The binder covers a largely helical surface of the bacterial structural protein P5. Tyrosine and aliphatic side chains lie there among positively charged lysines and arginines, with a loop bearing proline and tryptophan alongside.

Target sequence: MTKPTRAPRGIRNHNPGNLEDNNTPWLGRAGNDGRYLIFTRPEYGLRALYKVLLTYRYKYNVNTVEGILHRWAPPVENDTNAYVKHVAQKLGVLPHTPLSMEDYPALVKAIVLHENGVQPYSDEVIAHAIALAR

Starting binder, an 84-residue minibinder: DNNMSPFDKWAKTPDFQEVQKRLEAEIDALKNKVLSGEMSEKEAKKELFKIFEKYKKDPKYRRIADALEMNLLTDFFLDLMSAQ

Structure prediction before any mutation:
């Protein structure tokens, strides 16, 4: 019987989007692990992920799975096409379909799943994190 | 105090708080124009970016405006969305 492994870094850091420190004054920021932010609670890390996605939407006019993930996980460092396929399938949309705001909770969940290999957060926790963004 | 990060110490300085207060006031005025019907969301988006560009062009304010932009920009659109 193999020994259980530690939770993924993003889950341990309460930073399920694996955000790097970029001088943004994130609510609930507790430091970093040398590269990736650490938050005091998962709701704050999920909130930060959501606000990055909103910045794509409102500042950069990026609102499709393909557009979002090419910015979020550029091909030079990632298998972005696989990521796009995975998230689009989870949302039930085509990669170029413009997303509505109602799609963003599922988008957050799909990104958490891809980034960490597990999505441990309930719909209530996701909704709470989104409400904290207000 | 000794437990605050360098970033948190910077965020408490008078200069940071002054720029934040000025930005918030300009953004709130813009939000009120949208909520009253005086301005469309599309027009407000353009005006919002002009506000940030104004502060980013001033060397005194630039780094502070850069640090605040993501939060203030997203708060603006979320506030408009929830009022509808």
């Amino acid at each position: 019987m193999t020994k259980p492994t530690r939770a993924p870094r993003g889950i341990r850091n309460h930073n399920p989007g694996n955000l790097e420190d970029n001088n943004t004054p994130w609510l609930g920021r507790a430091g970093n692990d040398g590269r990736y932010l650490i938050f005091t609670r998962p709701e704050y890390g999920l909130r930060a992920l959501y606000k990055v996605l909103l910045t794509y939407r409102y500042k950069y006019n990026v609102n499709t799975v393909e557009g979002i993930l090419h910015r979020w996980a550029p091909p030079v460092e990632n298998d972005t096409n696989a990521y796009v396929k995975h998230v689009a399938q989870k949302l039930g949309v085509l990669p170029h379909t413009p997303l509505s705001m109602e799609d963003y909770p599922a988008l957050v969940k799909a990104i958490v799943l891809h980034e960490n290999g597990v999505q441990p957060y309930s719909d209530e926790v996701i909704a709470h994190a989104i409400a904290l963004a207000r | 105090d000794n437990n605050m990060s360098p970033f948190d110490k910077w965020a408490k300085t008078p200069d940071f708080q002054e720029v934040q207060k000025r930005l918030e006031a300009e953004i709130d005025a813009l939000k009120n124009k949208v909520l009253s019907g005086e301005m469309s969301e599309k027009e407000a988006k353009k005006e919002l970016f002009k506000i940030f560009e104004k502060y980013k062009k001033d060397p005194k304010y630039r780094r502070i405006a850069d640090a605040l932009e993501m939060n203030l920009l997203t708060d603006f659109f979320l506030d408009l969305m929830s009022a509808q």

All structures and outcomes here come from computation, not from an assay. Each candidate makes replacements in the binder and is compared with the reference, the best design so far, which is initially the starting binder.

## Candidate 1

In the binder's fourth helix, Leu78 packs against target Tyr50, Leu54, Ala133 and Arg134, and Ser82 hydrogen-bonds to that arginine. Is binding worse or better with leucine 78 to phenylalanine and serine 82 to phenylalanine?

Prediction: Worse. No reliable bound arrangement emerges. Two rings may crowd this corner, though neither can be blamed individually.

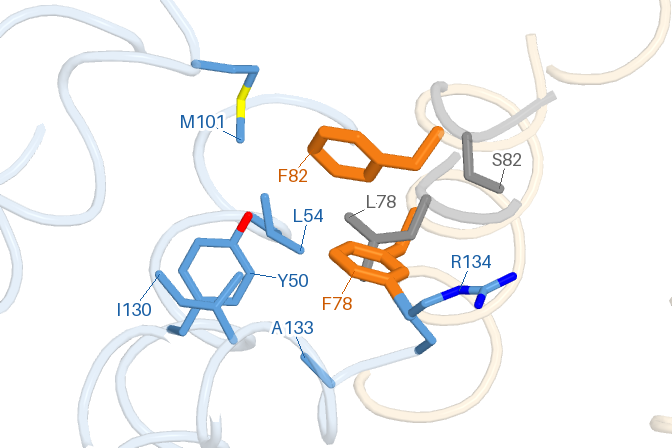
Leucine 78 and serine 82 to phenylalanine near target Tyr50, Leu54 and Arg134, with old side chains gray, new ones orange and target residues blue. Dashes in these pictures mark polar contacts in a single prediction; a bond that most other predictions lack is treated as absent in the text.

## Candidate 2

Asp8, in the binder's first helix, forms a salt bridge with target Arg29, while Leu78 rests on the patch around target Leu54. Do aspartate 8 to asparagine and leucine 78 to asparagine strengthen binding?

Prediction: No, binding gets much weaker. The complex is too uncertain to read contacts from. One replacement removes a charge and the other puts a polar amide on a mostly nonpolar patch, so either could contribute.

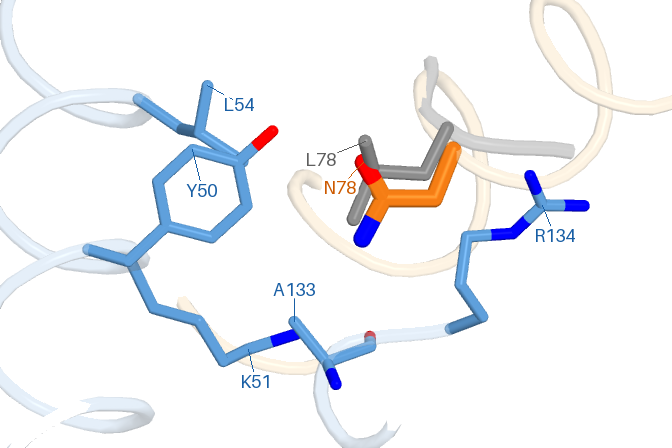
Leucine 78 to asparagine, overlaid on the reference pose near target Tyr50, Leu54 and Ala133.

## Candidate 3

Asn71, in the fourth helix, hydrogen-bonds to the backbone of target Pro25 and leans on target Lys51. Is asparagine 71 to methionine an improvement or a regression?

Prediction: Neither; it performs on par, so the reference stays. Met71 packs against Pro25, and binder Ala67 gains contact with target Asn23. The new packing may offset the lost interactions.

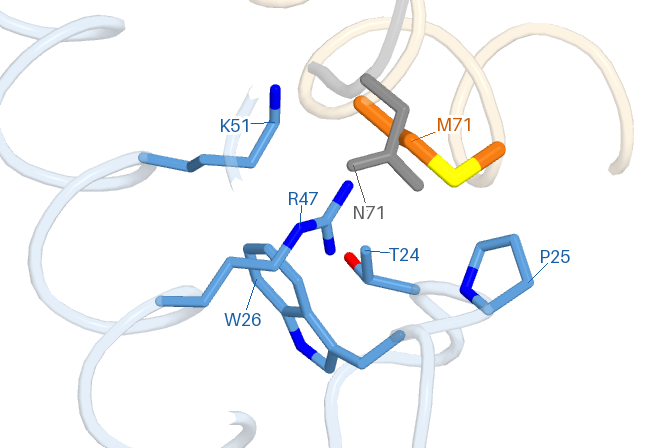
Asparagine 71 to methionine among target Pro25, Trp26 and Lys51.

## Candidate 4

Phe7, in the first helix, lies on the target loop at Asn23, Thr24 and Pro25; Leu73, in the fourth, lies against target Lys59. Do phenylalanine 7 to tryptophan and leucine 73 to phenylalanine improve, impair or maintain binding?

Prediction: They likely maintain it, and neither is kept. Trp7 touches target Asn23, Pro25 and Arg29, and Phe73 and binder Lys45 both contact Lys59. The binder loses Asp8's salt bridge, Asn71's hydrogen bond and Glu69's packing on Lys59, so gains and losses may cancel.

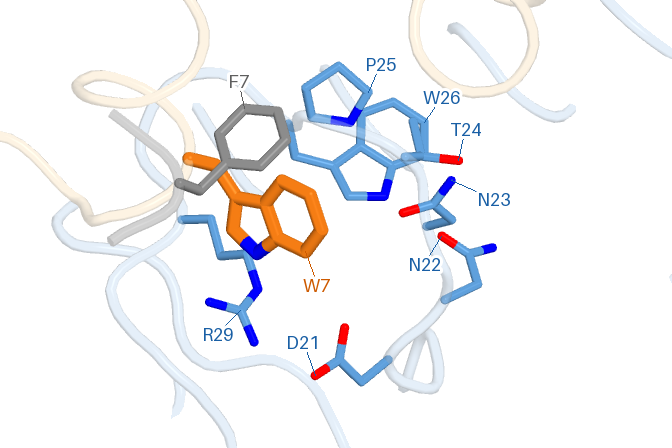
Phenylalanine 7 to tryptophan beside target Asn23, Pro25 and Arg29, with the old binder overlaid on the new pose.

## Candidate 5

In the fourth helix, Leu68 only grazes target Pro25, whereas Glu69 packs against target Lys59 and forms a salt bridge with it. Is binding worse or better with leucine 68 to glycine and glutamate 69 to glutamine?

Prediction: Much worse, with no dependable placement of the binder. Glycine tends to destabilize helices and glutamine cannot form a salt bridge; either might be responsible.

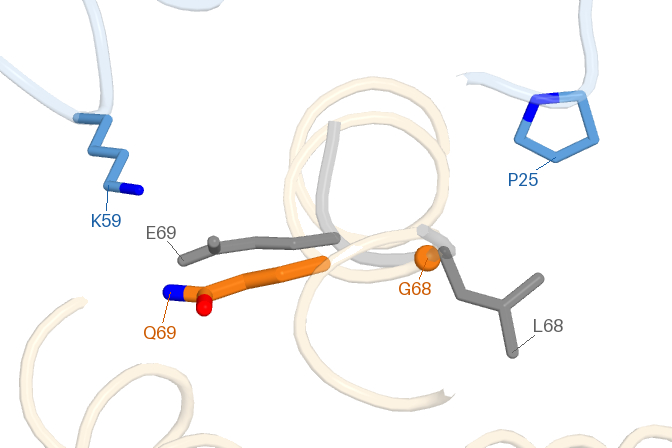
Leucine 68 to glycine and glutamate 69 to glutamine, overlaid on the reference pose with target Pro25 and Lys59.

## Candidate 6

Lys56, in the third helix, sits near the like charge of target Lys59, and Asn71 hydrogen-bonds to target Pro25. Do lysine 56 to leucine and asparagine 71 to valine strengthen binding?

Prediction: No, binding gets weaker, and the pose is uncertain. Any relief of charge repulsion seems to be outweighed. Valine branches close to the backbone and may suit this helix less well than the flexible methionine does, but its effect is not isolated.

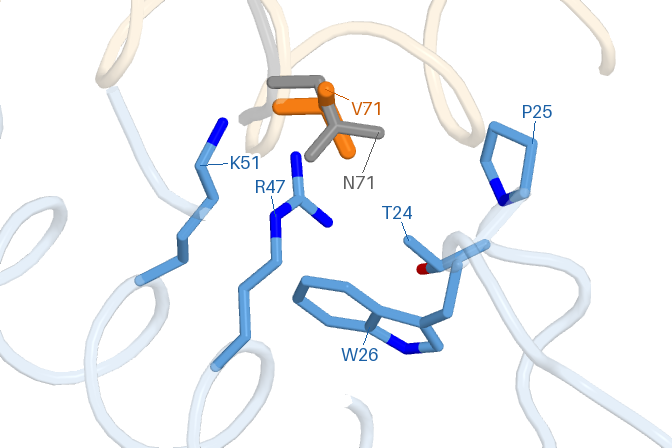
Asparagine 71 to valine near target Pro25, Trp26 and Lys51.

## Candidate 7

Binder Glu69 pairs with target Lys59, and binder Ser82 hydrogen-bonds to target Arg134. Is the candidate with glutamate 69 to glutamine and serine 82 to asparagine an improvement or a regression?

Prediction: A large regression, without a trustworthy complex. Both candidates carrying Gln69 fare badly, which casts suspicion on the missing charge.

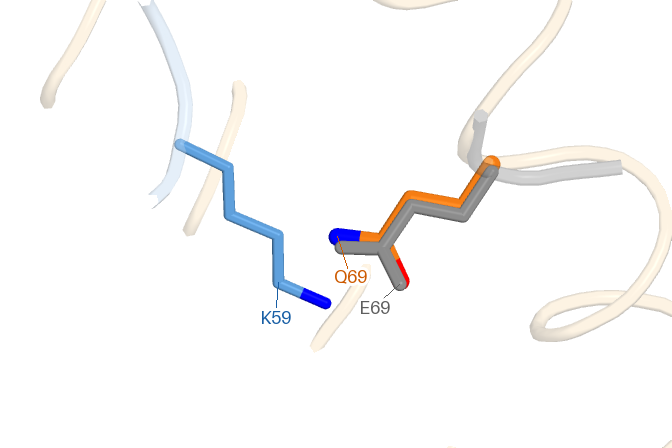
Glutamate 69 to glutamine, overlaid on the reference pose beside target Lys59.

## Candidate 8

Binder Phe7 covers the loop around target Thr24, and Phe77, in the fourth helix, packs against target Tyr58. Do phenylalanine 7 to tyrosine and phenylalanine 77 to threonine improve, impair or maintain binding?

Prediction: They likely impair it severely. The binder finds no convincing pose. Since position 7 accepts tryptophan in candidate 4, the likelier cause is that small, polar threonine cannot cover Tyr58 as a ring does.

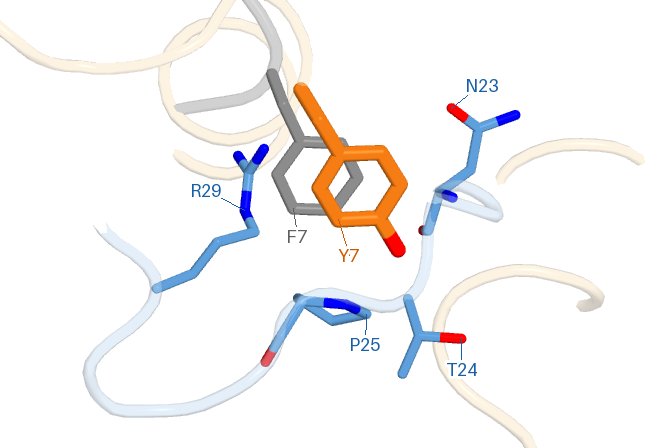
Phenylalanine 7 to tyrosine, overlaid on the reference pose near target Asn23, Thr24 and Pro25.

## Candidate 9

Ala67, in the fourth helix, just brushes target Asn23, Thr24 and Pro25, while Asn71 touches target Pro25 and Lys51. Is binding worse or better with alanine 67 to methionine and asparagine 71 to valine?

Prediction: Worse, and the new contacts cannot be established. Val71 again accompanies a decline, although Met67 could also crowd the loop.

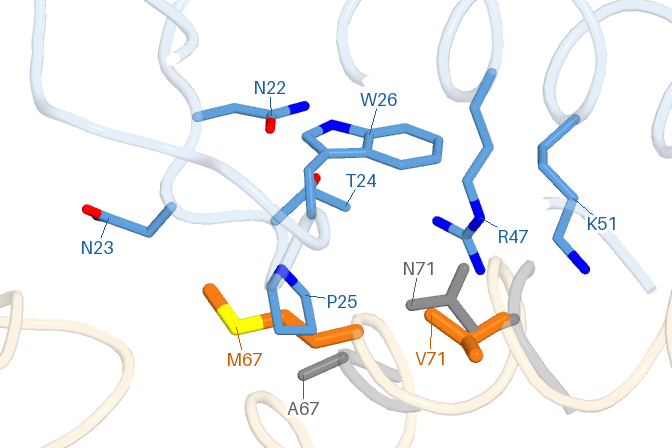
Alanine 67 to methionine and asparagine 71 to valine near target Asn23, Pro25 and Lys51.

## Candidate 10

Binder Leu78 nestles among target Tyr50, Leu54, Ala133 and Arg134. Does leucine 78 to asparagine, on its own, strengthen binding?

Prediction: No, binding gets much weaker, with no well-defined complex. This replacement is enough to account for candidate 2. Asparagine is close to leucine in size, so the patch probably needs a hydrophobic partner: an amide would give up water here and get little in return.

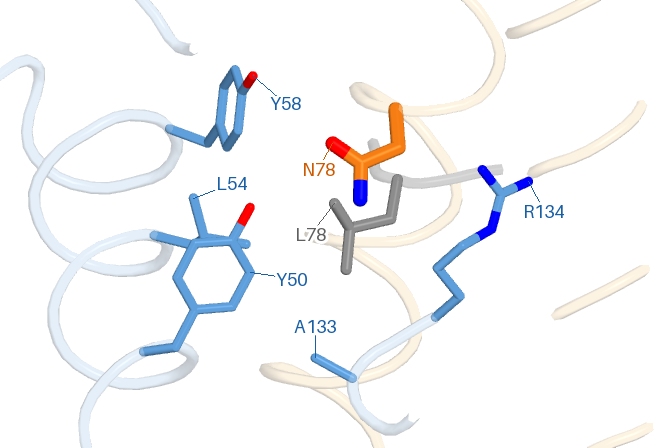
Leucine 78 to asparagine among target Tyr50, Leu54, Ala133 and Arg134.

## Candidate 11

Binder Glu69 and Phe77 engage neighboring target residues, Lys59 and Tyr58 respectively. Is the candidate with glutamate 69 to glutamine and phenylalanine 77 to isoleucine an improvement or a regression?

Prediction: A large regression. The pose is again unreliable. A salt bridge and an aromatic ring are removed together, so their shares cannot be separated.

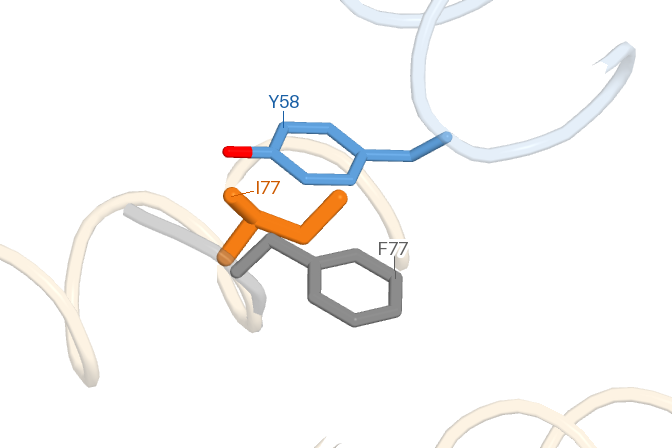
Phenylalanine 77 to isoleucine, overlaid on the reference pose beside target Tyr58.

## Candidate 12

Binder Phe7 contacts target Asn23, Thr24 and Pro25, and Met81, in the fourth helix, touches target Met101. Do phenylalanine 7 to leucine and methionine 81 to leucine improve, impair or maintain binding?

Prediction: They likely improve it greatly, and this candidate becomes the reference. Leu7 packs against target Asn23 and Arg29, Leu81 keeps the Met101 contact, and binder Asn71 loses its hydrogen bond to Pro25. The leucines may fit more comfortably, but the contacts neither explain so large a gain nor show which one matters.

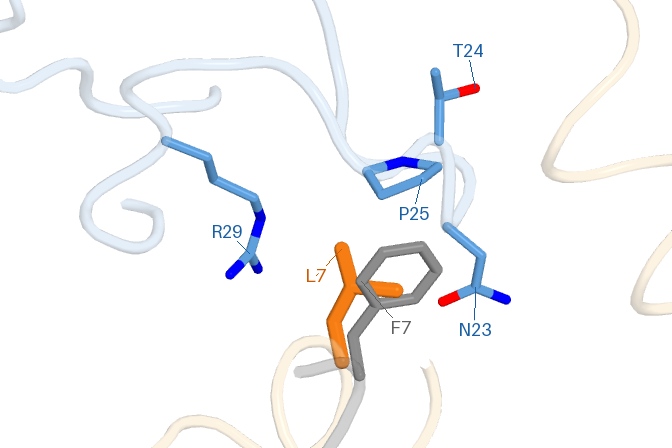
Phenylalanine 7 to leucine near target Asn23, Pro25 and Arg29.

## Candidate 13

In the new reference, binder Glu69 still lies along target Lys59 and pairs with its charge. Is binding worse or better with glutamate 69 to aspartate?

Prediction: Much worse, with no credible docking arrangement. Aspartate keeps the charge but is one carbon shorter. Together with the glutamine candidates, this suggests that the position needs both charge and reach.

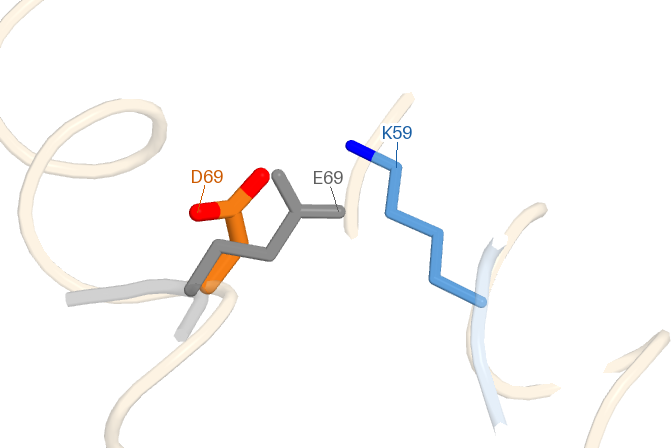
Glutamate 69 to aspartate, overlaid on the reference pose beside target Lys59.

## Candidate 14

Thr74, in the fourth helix, hydrogen-bonds to target Lys51 and packs against it, Leu54 and Thr55. Does threonine 74 to valine strengthen binding?

Prediction: No, binding gets weaker. Val74 keeps the packing but cannot make the hydrogen bond, while binder Asn71 switches from packing on Lys51 to hydrogen-bonding with it. The two side chains are nearly the same shape, so threonine's hydroxyl probably makes the difference.

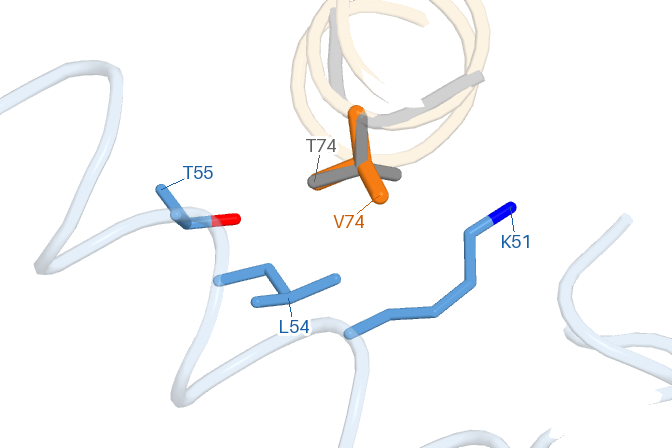
Threonine 74 to valine against target Lys51, Leu54 and Thr55.

## Candidate 15

Thr13, in a binder loop, has no lasting contact with the target, and Ser82 hydrogen-bonds to target Arg134. Is the candidate with threonine 13 to serine and serine 82 to alanine an improvement or a regression?

Prediction: An improvement, and both replacements enter the reference. Neither new residue touches the target consistently, so contacts do not explain the gain. Alanine may steady the end of the helix, but Ser13 could also contribute.

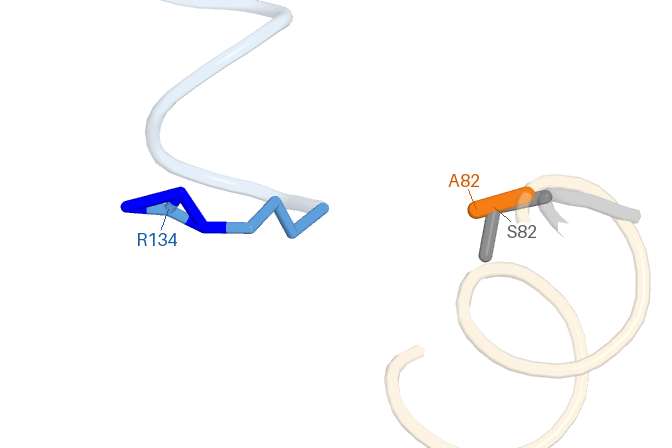
Serine 82 to alanine near target Arg134.

## Candidate 16

Ala11, in the first helix, scarcely reaches target Pro25. Does alanine 11 to valine improve, impair or maintain binding?

Prediction: It likely improves binding, and joins the reference. Val11 now packs against Pro25. Its two extra methyl groups probably fill a small gap beside the nonpolar proline ring.

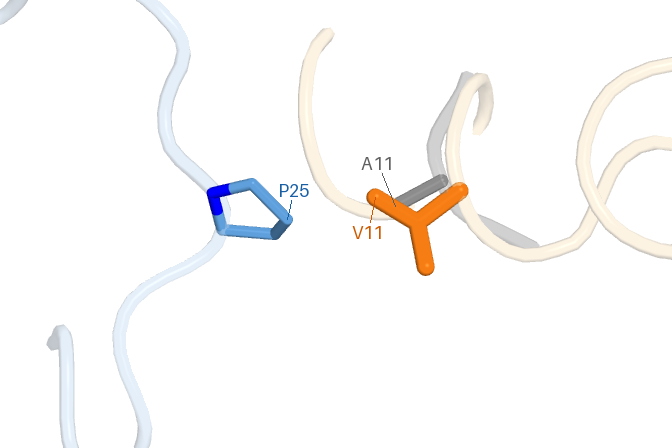
Alanine 11 to valine beside target Pro25.

## Candidate 17

Binder Asn71 now rests against target Trp26 and Lys51, and binder Phe77 against target Tyr58. Is binding worse or better with asparagine 71 to aspartate and phenylalanine 77 to leucine?

Prediction: Much worse. Asp71 leaves Trp26 but forms salt bridges with target Arg47 and Lys51, plus a backbone hydrogen bond to Lys51. Leu77 still touches Tyr58, now joined by binder Lys45 and Phe76. The added contacts do not explain the decline; the cost of burying a charge or losing the ring may outweigh them.

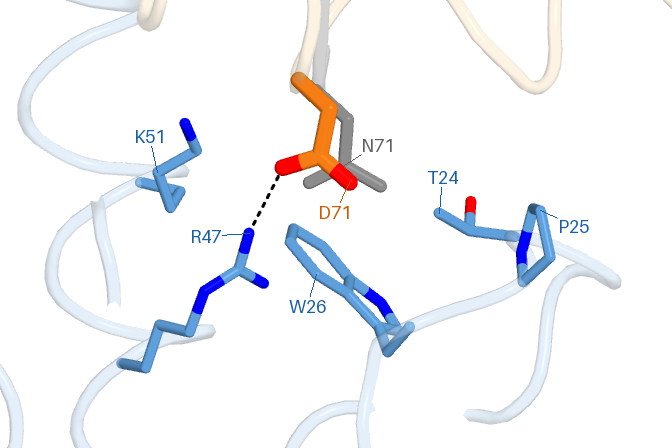
Asparagine 71 to aspartate among target Trp26, Arg47 and Lys51.

## What this target wants

The best design is candidate 16, predicted to bind much better than the starting binder. It carries phenylalanine 7 to leucine, alanine 11 to valine, threonine 13 to serine, methionine 81 to leucine and serine 82 to alanine.

Final binder: DNNMSPLDKWVKSPDFQEVQKRLEAEIDALKNKVLSGEMSEKEAKKELFKIFEKYKKDPKYRRIADALEMNLLTDFFLDLLAAQ

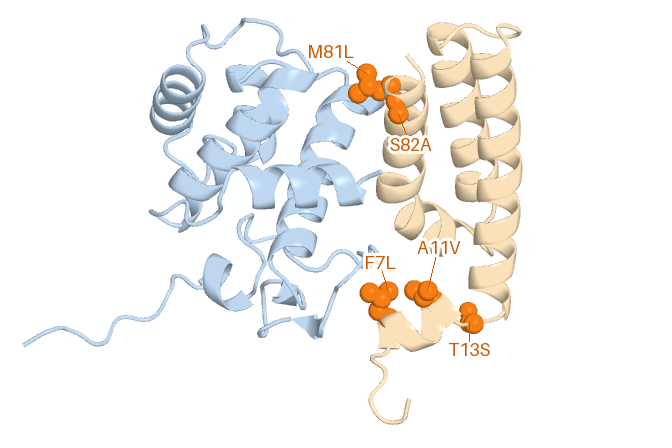
The final complex, with the target pale blue, the binder pale orange and side chains that differ from the start as orange spheres.

The binder's fourth helix carries most of the modelled interface. Single replacements give the clearest guidance: the predictions favor a long, acidic Glu69 for target Lys59, the hydroxyl of Thr74 for target Lys51 and a hydrophobic Leu78 on target Leu54 and Ala133. From the first helix, they favor a compact, nonpolar Val11 on target Pro25.

Paired replacements point less firmly to an aromatic Phe77 on target Tyr58, leucines at binder positions 7 and 81, and Ser13 with Ala82. In the final model, binder Met70 also packs against target Trp26, Val52 and Thr55, and binder Asp75 and Asp79 pair with target Lys51 and Arg134. The third helix adds Lys45, hydrogen-bonded to target Tyr58 and Asn61, and Phe49, against target Lys59. None of these five positions is varied.

The predictions argue against shortening Glu69, removing Thr74's hydroxyl or making position 78 polar. With less certainty, they also disfavor neutralizing Glu69, removing Phe77's ring and placing valine or aspartate at binder position 71. Even on this positively charged surface, they favor well-fitted side chains over simply adding salt bridges.